The target is a stress-response A/B barrel domain-containing protein from Bacteroidales.

Target sequence: MIKHIVTFKLTGTPAERKEIANKFKDALMALPLTIDVLKSIEVGINENPSENWDIVLTAVVEKMEDVETYAKHPAHVAAAALLAGHKADRACVDYTY

Starting antibody Fv, numbered sequentially along each chain: VH: QVQLVQSGAEVKKPGASVKVSCKASGYTFTAYNLHWVRQAPGQGLEWMGYIIAYYRIIKYNEKFRGKATMTSDTSASTAYMELSSLRSDDTAVYYCAREEVETFSFKYWGQGTTVTVSS VL: DIVMTQSPSTLSASVGDRVTITCKASQDIGYSLAWYQQKPGKAPKLLISDASSLASGVPSRFSGSGSGTEFTLTISSLQPDDFATYFCQQVAGFPYTFGQGTKLEIK

The two are predicted to dock like this:
């Protein structure tokens, strides 16, 4: 099994970043119903005001090649498109567990 | 094989309207954000706004709110931009462009539609 | 609005030269910057995304660097085909904004 962990730093006021993060979370949480290779997903929105990254997802897929299948799926592409105009940075770690 | 094909050049008088089309092929139309960018003669590029067809979200650059109306027809894989109350300073080439996932850069562009407004 | 300022506005160089174009953002945009090449009468062509990632099909003589507020596009050995106008674009915040352009003229 593979964990695909992605975190995002968003742009905008704190209220704008929270609104976008919630929309993105809702869209991501719906993806297991549509994307067969996506076994589970957890999404966290930062609550610590001392930290400056806004949202993290942990996606679980069976094998490393499924990360690309998930990423290119039209439902995922549409969800990621919600971040347009609000993303400052992205970091990702994929590992076997 | 991703293509964006725009409608042909238009010559209009001040006060008229024009509707530019952008037909997409080679990808799932609703999955990608489609943007409109203008370029006045001899000038740089100006972002006008975008559509997220999947979520039916439209965002305008405030400069063009009221001037531009963006729509789409998902069954035809086609985006539209209508410009109203045309003035001579609306003379420009208008591009559609597809935003890439994660980078939000514009890899695929339409060929451009020249709109000329002359009195 | 995030203002993108390019320098120089015009650059003259010879085939084989190394050229550098600079783009400055009015606020921190992280890595959310793209570079485009535009030839007369044509749509812009994507060269670089995420400040430094070369787009597919773009020659390796093109490279990008920088983060935050200062970014560079470098052409390591100028070719005749590189005569064009170059634009940076920030995609960190709406409205998306472009630099004013740098016209690269071959001597």
């Amino acid at each position: 099994m593979i964990k695909h962990i992605v975190t995002f730093k968003l742009t905008g006021t704190p209220a704008e970043r929270k609104e976008i993060a919630n929309k993105f979370k809702d869209a991501l949480m719906a993806l297991p119903l549509t994307i067969d290779v996506l076994k589970s997903i957890e999404v966290g929105i930062n609550e610590n005001p001392s930290e400056n990254w806004d949202i993290v997802l942990t996606a679980v897929v069976e094998k490393m090649e499924d990360v690309e299948t998930y990423a290119k799926h039209p439902a995922h592409v549409a969800a990621a498109a919600l971040l347009a105009g609000h993303k400052a940075d992205r970091a990702c770690v994929d590992y076997t567990y | 094989q991703v293509q964006l094909v725009q409608s042909g050049a238009e010559v209009k008088k001040p006060g008229a309207s024009v509707k530019v089309s952008c037909k997409a092929s080679g990808y799932t139309f609703t999955a990608y954000n489609l943007h409109w960018v203008r370029q006045a003669p001899g000038q740089g590029l100006e972002w006008m706004g975008y559509i997220i067809a999947y979520y039916r979200i439209i965002k305008y650059n405030e400069k063009f709110r009221g001037k531009a109306t963006m729509t789409s027809d998902t069954s035809a894989s086609t985006a539209y931009m209508e410009l109203s109350s045309l003035r001579s300073d609306d003379t420009a080439v208008y591009y559609c462009a597809r935003e890439e996932v994660e980078t939000f850069s514009f890899k695929y562009w339409g060929q451009g539609t020249t709109v000329t407004v002359s009195s | 609005d995030i203002v993108m300022t390019q320098s120089p506005s015009t650059l003259s160089a010879s085939v084989g030269d190394r050229v550098t174009i600079t783009c400055k953002a009015s606020q921190d945009i992280g890595y959310s910057l793209a570079w485009y090449q535009q030839k007369p009468g044509k749509a812009p062509k994507l060269l670089i995304s995420d400040a430094s990632s070369l787009a597919s099909g773009v020659p390796s003589r093109f490279s990008g660097s920088g983060s935050g507020t200062e970014f560079t596009l470098t052409i390591s050995s100028l070719q005749p085909d590189d005569f064009a106008t170059y634009f940076c674009q920030q995609v960190a915040g709406f409205p998306y904004t472009f630099g004013q352009g740098t016209k690269l003229e071959i001597k």

All structures and outcomes here were predicted by a model, and none has been tested experimentally.

The first mutant carried light-chain G30Y in CDR-L1, where glycine had only grazed target Ala88. Predicted binding was greatly improved, and this became the baseline. The tyrosine packed against target Thr11 and Ala88, both in strands. Covering this surface probably outweighed the loss of a hydrogen bond from light-chain Ser32 to the target Ala88 backbone.

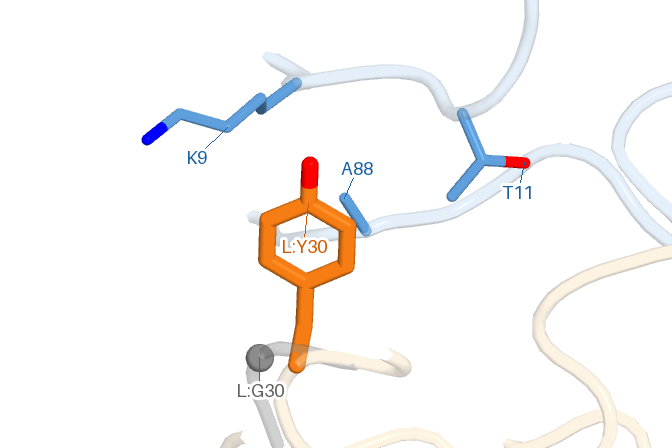
Light-chain G30Y, with the old residue in gray, the new one in orange and target Lys9, Thr11 and Ala88 in blue. Only one of the repeated predictions is pictured each time, with dashes for its possible hydrogen bonds; the description keeps to bonds found in a majority of the models.

Heavy-chain N33F replaced a CDR-H1 asparagine that hydrogen-bonded to the backbone of target Ala81. By the model, this mutant was far less likely to bind. Phenylalanine touched target Ala81 and Ala84, and heavy-chain Tyr55 gained a hydrogen bond to the target Ala79 backbone. The ring could not make the asparagine's bond, however, and may have been too bulky so near the helix.

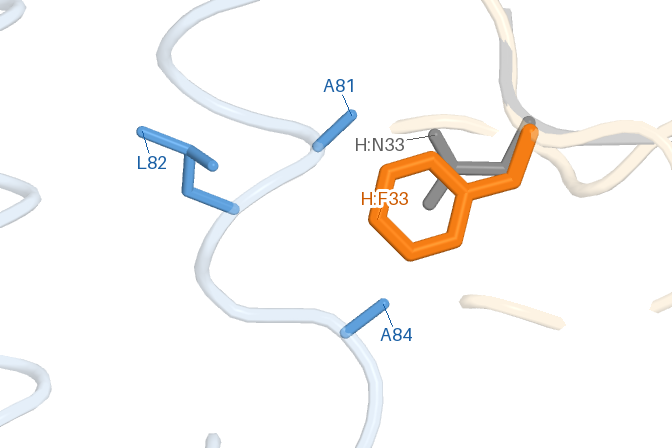
Heavy-chain N33F beside target Ala81, Leu82 and Ala84.

Light-chain Y30W enlarged the ring resting on target Thr11 and Ala88. Predicted binding was essentially unchanged, so tyrosine stayed. Tryptophan met the same residues, suggesting that either aromatic ring was enough to cover the patch.

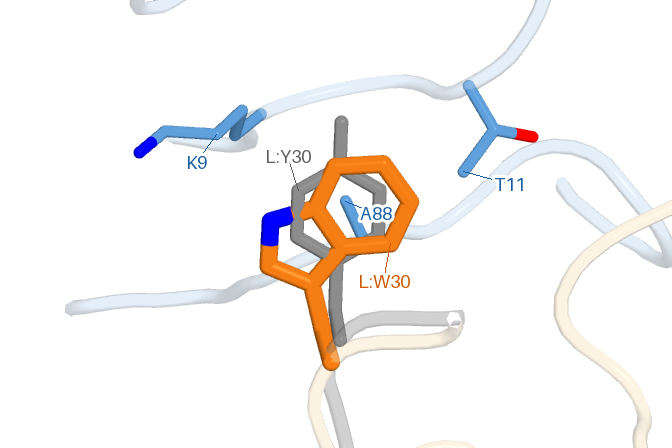
Light-chain Y30W with target Lys9, Thr11 and Ala88.

The next mutant combined heavy-chain E102D/light-chain Y31H. The CDR-H3 glutamate had hydrogen-bonded through its backbone to target Lys87, while the CDR-L1 tyrosine had both packed against and hydrogen-bonded to target Asp89. The pair made little difference to predicted binding and was not kept. Aspartate preserved the backbone bond, which needs no particular side chain, and histidine had no lasting contact with the target.

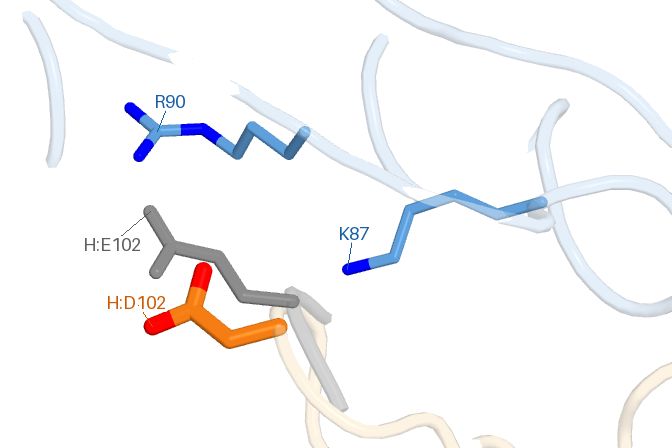
Heavy-chain E102D near target Lys87 and Arg90.

Light-chain Y31H was then made alone, again replacing the partner of target Asp89. The model rated it about as likely to bind as the baseline, which stood. Histidine again found no stable partner, so the tyrosine's hydrogen bond was apparently worth little, as is common where water competes for polar groups.

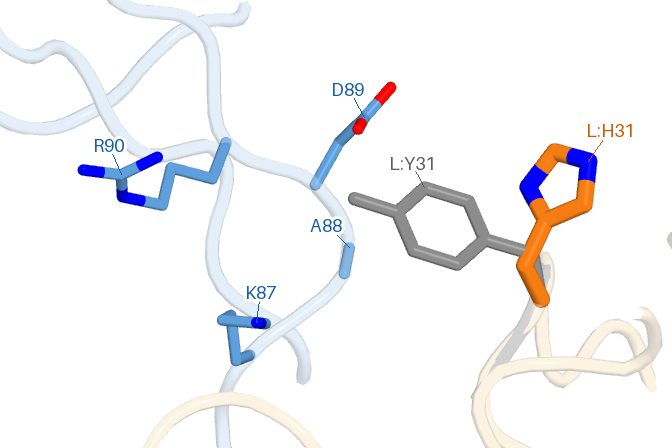
Light-chain Y31H alongside target Lys87 through Arg90.

In CDR-L3, light-chain G93N added a side chain where glycine had just brushed target Gly85. Predicted binding stayed level, and glycine was retained. Asparagine hydrogen-bonded to target Thr11, and a bond appeared between the backbones of heavy-chain Ala31 and target Ala78. The cost of stripping water from the amide or restricting the loop may have offset these gains.

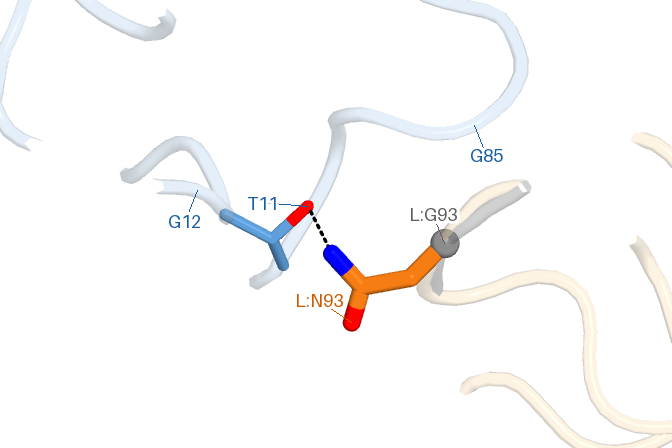
Light-chain G93N with target Thr11, Gly12 and Gly85.

Heavy-chain F104E/light-chain F94P exchanged two aromatic residues. The first, in CDR-H3, had lain against target Leu83, Ala84 and Lys87, and the second, in CDR-L3, against target Ala84 and Gly85. The pair was predicted to weaken binding severely. The model could not place the antibody reliably, leaving no new contacts to interpret. A charge on a largely nonpolar patch, a loop reshaped by proline, or both could have been responsible.

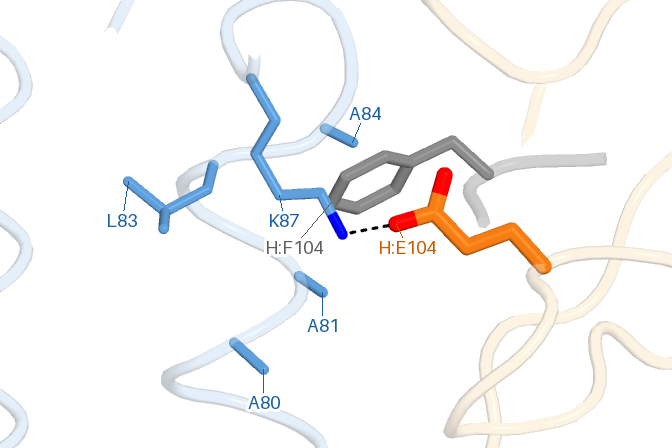
Heavy-chain F104E near target Leu83, Ala84 and Lys87.

Heavy-chain N33Y returned to the asparagine bonded to the target Ala81 backbone. Predicted binding was sharply reduced. Yet tyrosine also bonded to that backbone and packed against target Ala81 and Ala84. Elsewhere, heavy-chain Tyr55 bonded to the target Ala78 backbone and light-chain Tyr30 reached target Lys9. The contacts alone did not explain the drop, but the similar result with phenylalanine suggested that size was the shared problem.

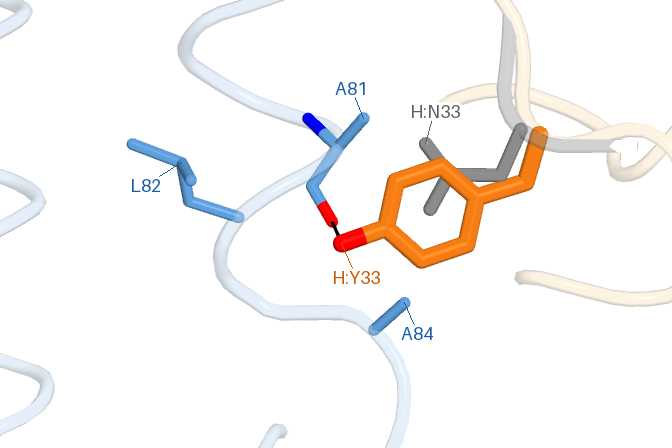
Heavy-chain N33Y beside target Ala81, Leu82 and Ala84.

Heavy-chain Y55R/E99W altered a CDR-H2 tyrosine lying on target Ala78, Ala79 and Leu82, and a CDR-H3 glutamate that scarcely reached target Ala81 and Ala84. The model judged binding much less likely and settled on no trustworthy arrangement of the complex. Arginine may have suited the nonpolar helix face poorly, or tryptophan may have crowded the interface; their effects could not be separated.

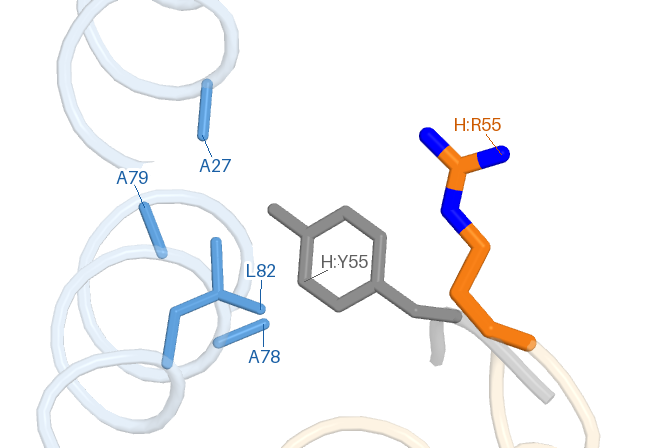
Heavy-chain Y55R, laid onto the baseline pose, with target Ala27, Ala78, Ala79 and Leu82.

Light-chain Y31Q put a flexible amide in place of the ring contacting target Asp89. Predicted binding hardly moved, and the baseline was kept. Like histidine, glutamine formed no persistent contact, further evidence that this tyrosine was dispensable.

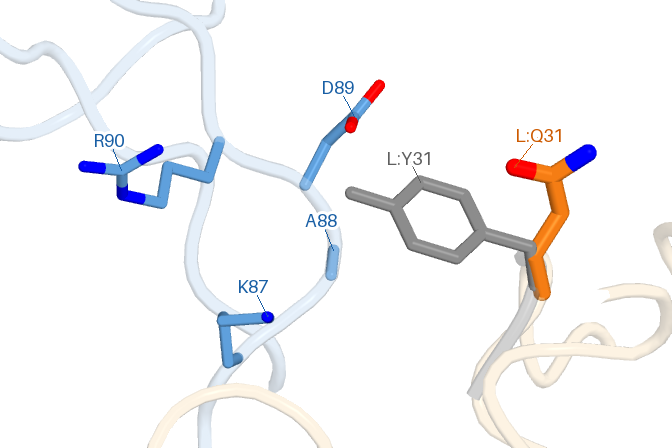
Light-chain Y31Q alongside target Lys87 through Arg90.

Heavy-chain Y55N/light-chain Y31E replaced the tyrosine on target Ala78, Ala79 and Leu82 together with the one on target Asp89. A large reduction in predicted binding followed. Neither new residue held on to the target, and contacts along the helix shifted. Heavy-chain Thr28 lost target Pro74 and heavy-chain Ala31 and Tyr32 lost target Val77, while heavy-chain Ile52 and Tyr54 picked up helix contacts. Since light-chain position 31 had tolerated other mutations, Y55N was the likelier cause, although glutamate could also have been repelled by target Asp89.

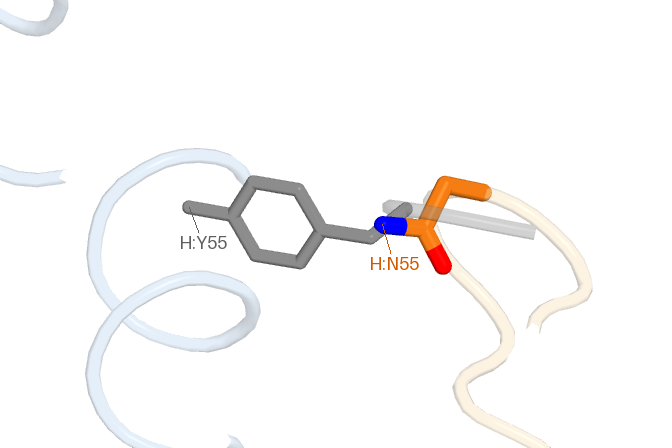
Heavy-chain Y55N, with the old binder laid onto the new pose and no target residue near enough to draw.

Heavy-chain E102Y changed the CDR-H3 glutamate whose only steady contact in the baseline was its backbone bond to target Lys87. The mutation was predicted to strengthen binding and joined the baseline. Tyrosine kept that bond, hydrogen-bonded to target His76, and nestled among target Phe8, Phe24, His76, Ala80, Leu83 and Arg90. Light-chain Asp50 also gained a salt bridge to target Lys87. The ring appeared to fill a mostly hydrophobic pocket between helices and strands that neither glutamate nor aspartate had used.

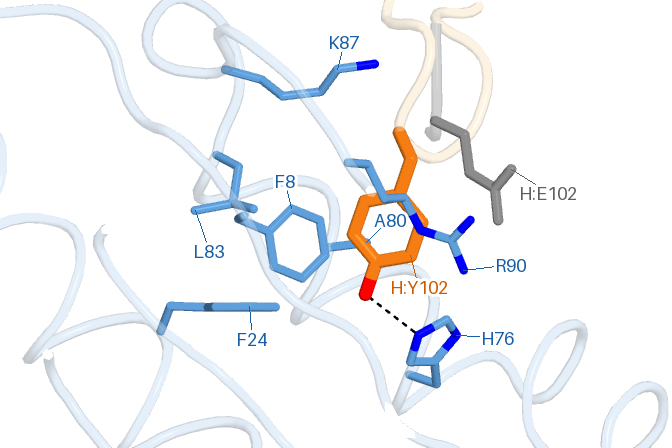
Heavy-chain E102Y among target Phe8, Phe24, His76, Ala80, Leu83, Lys87 and Arg90.

Heavy-chain F104L substituted a smaller hydrophobic side chain for the ring on target Leu83, Ala84 and Lys87. This mutant was much less likely to bind, according to the model. Leucine still touched target Ala84 and Lys87 but no longer Leu83, and heavy-chain Tyr102 lost contact with target Phe24. Hydrophobicity alone seemed insufficient here, and the site probably needed the reach and flat face of the ring.

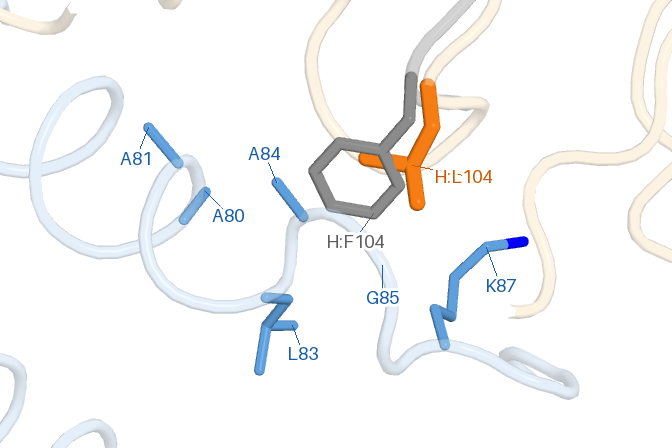
Heavy-chain F104L near target Leu83, Ala84 and Lys87.

Heavy-chain I52L/light-chain Y31W changed a CDR-H2 isoleucine at the fringe of target Ala81 and the tyrosine resting on target Asp89. Predicted binding was improved, and both mutations entered the baseline. Leucine packed against target Ala81, tryptophan lay on target Asp89, and the backbones of heavy-chain Ala31 and target Ala78 formed a hydrogen bond. Leucine's different branching, tryptophan's broader ring or both may have given a closer fit. Heavy-chain Tyr102 lost target Phe24 here too, so that loss was unlikely to explain the F104L result.

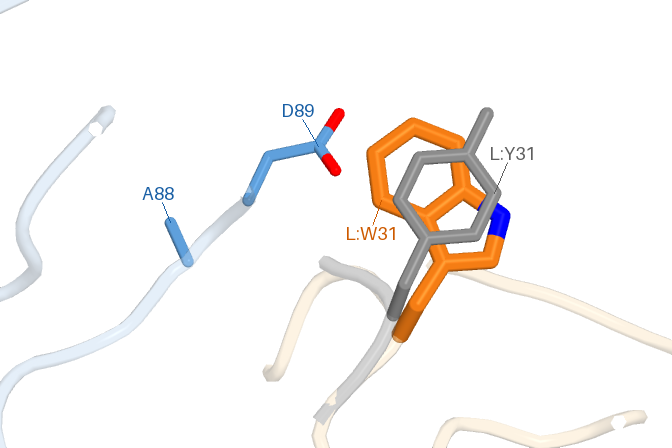
Light-chain Y31W beside target Ala88 and Asp89.

Heavy-chain Y55I/light-chain Y96S replaced the tyrosine on target Ala78 and Leu82, along with a CDR-L3 tyrosine that covered target Gly85 and hydrogen-bonded to its backbone. The pair reduced predicted binding and was not kept. Isoleucine retained only target Leu82, and serine made no sustained contact. Both side chains were probably too short to do the work of the rings, though the share of each was unknown.

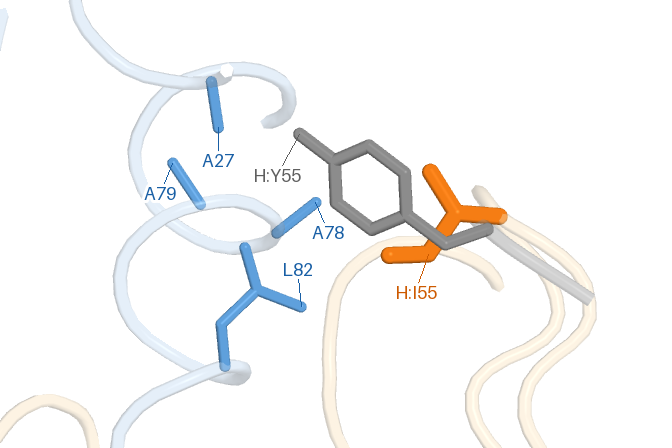
Heavy-chain Y55I with target Ala27, Ala78, Ala79 and Leu82.

The best design overall carried heavy-chain I52L/E102Y and light-chain G30Y/Y31W, and its predicted binding was greatly improved over the start.

Final sequence: VH: QVQLVQSGAEVKKPGASVKVSCKASGYTFTAYNLHWVRQAPGQGLEWMGYILAYYRIIKYNEKFRGKATMTSDTSASTAYMELSSLRSDDTAVYYCAREEVYTFSFKYWGQGTTVTVSS VL: DIVMTQSPSTLSASVGDRVTITCKASQDIYWSLAWYQQKPGKAPKLLISDASSLASGVPSRFSGSGSGTEFTLTISSLQPDDFATYFCQQVAGFPYTFGQGTKLEIK

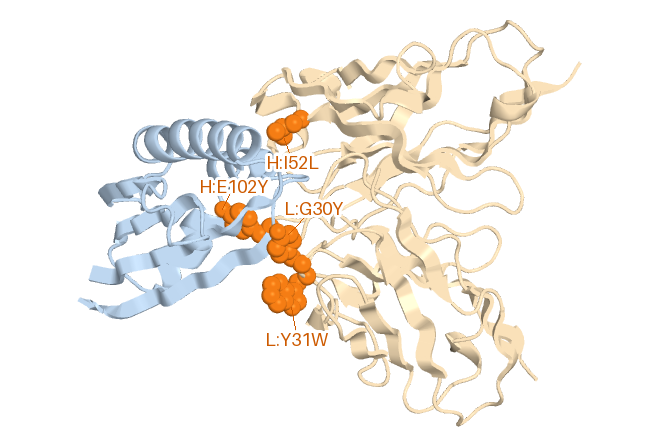
The final complex, with the target in pale blue, the binder in pale orange and side chains that differ from the start as orange spheres.

Taken together, the predictions favored a binder that covered the target from Pro74 to Arg90, plus nearby Phe8 and Thr11, largely with aromatic side chains. The clearest preferences came from single mutations: tyrosine at heavy-chain 102 for the pocket by target His76, phenylalanine at heavy-chain 104 for the helix end, and tyrosine or tryptophan at light-chain 30 for target Thr11 and Ala88. At heavy-chain 33, by contrast, the model favored a small asparagine bonded to the target backbone.

Paired mutations gave less certain support for keeping heavy-chain Tyr55 on the helix and light-chain Phe94 and Tyr96 on the loop around target Gly85. They also supported combining heavy-chain Leu52 with light-chain Trp31, although the latter position tolerated histidine and glutamine. An extra hydrogen bond from light-chain 93 brought no predicted gain. The changes to avoid, by the model, were bulky rings at heavy-chain 33 and smaller or charged replacements for the aromatic residues on the target's helix and adjoining loop.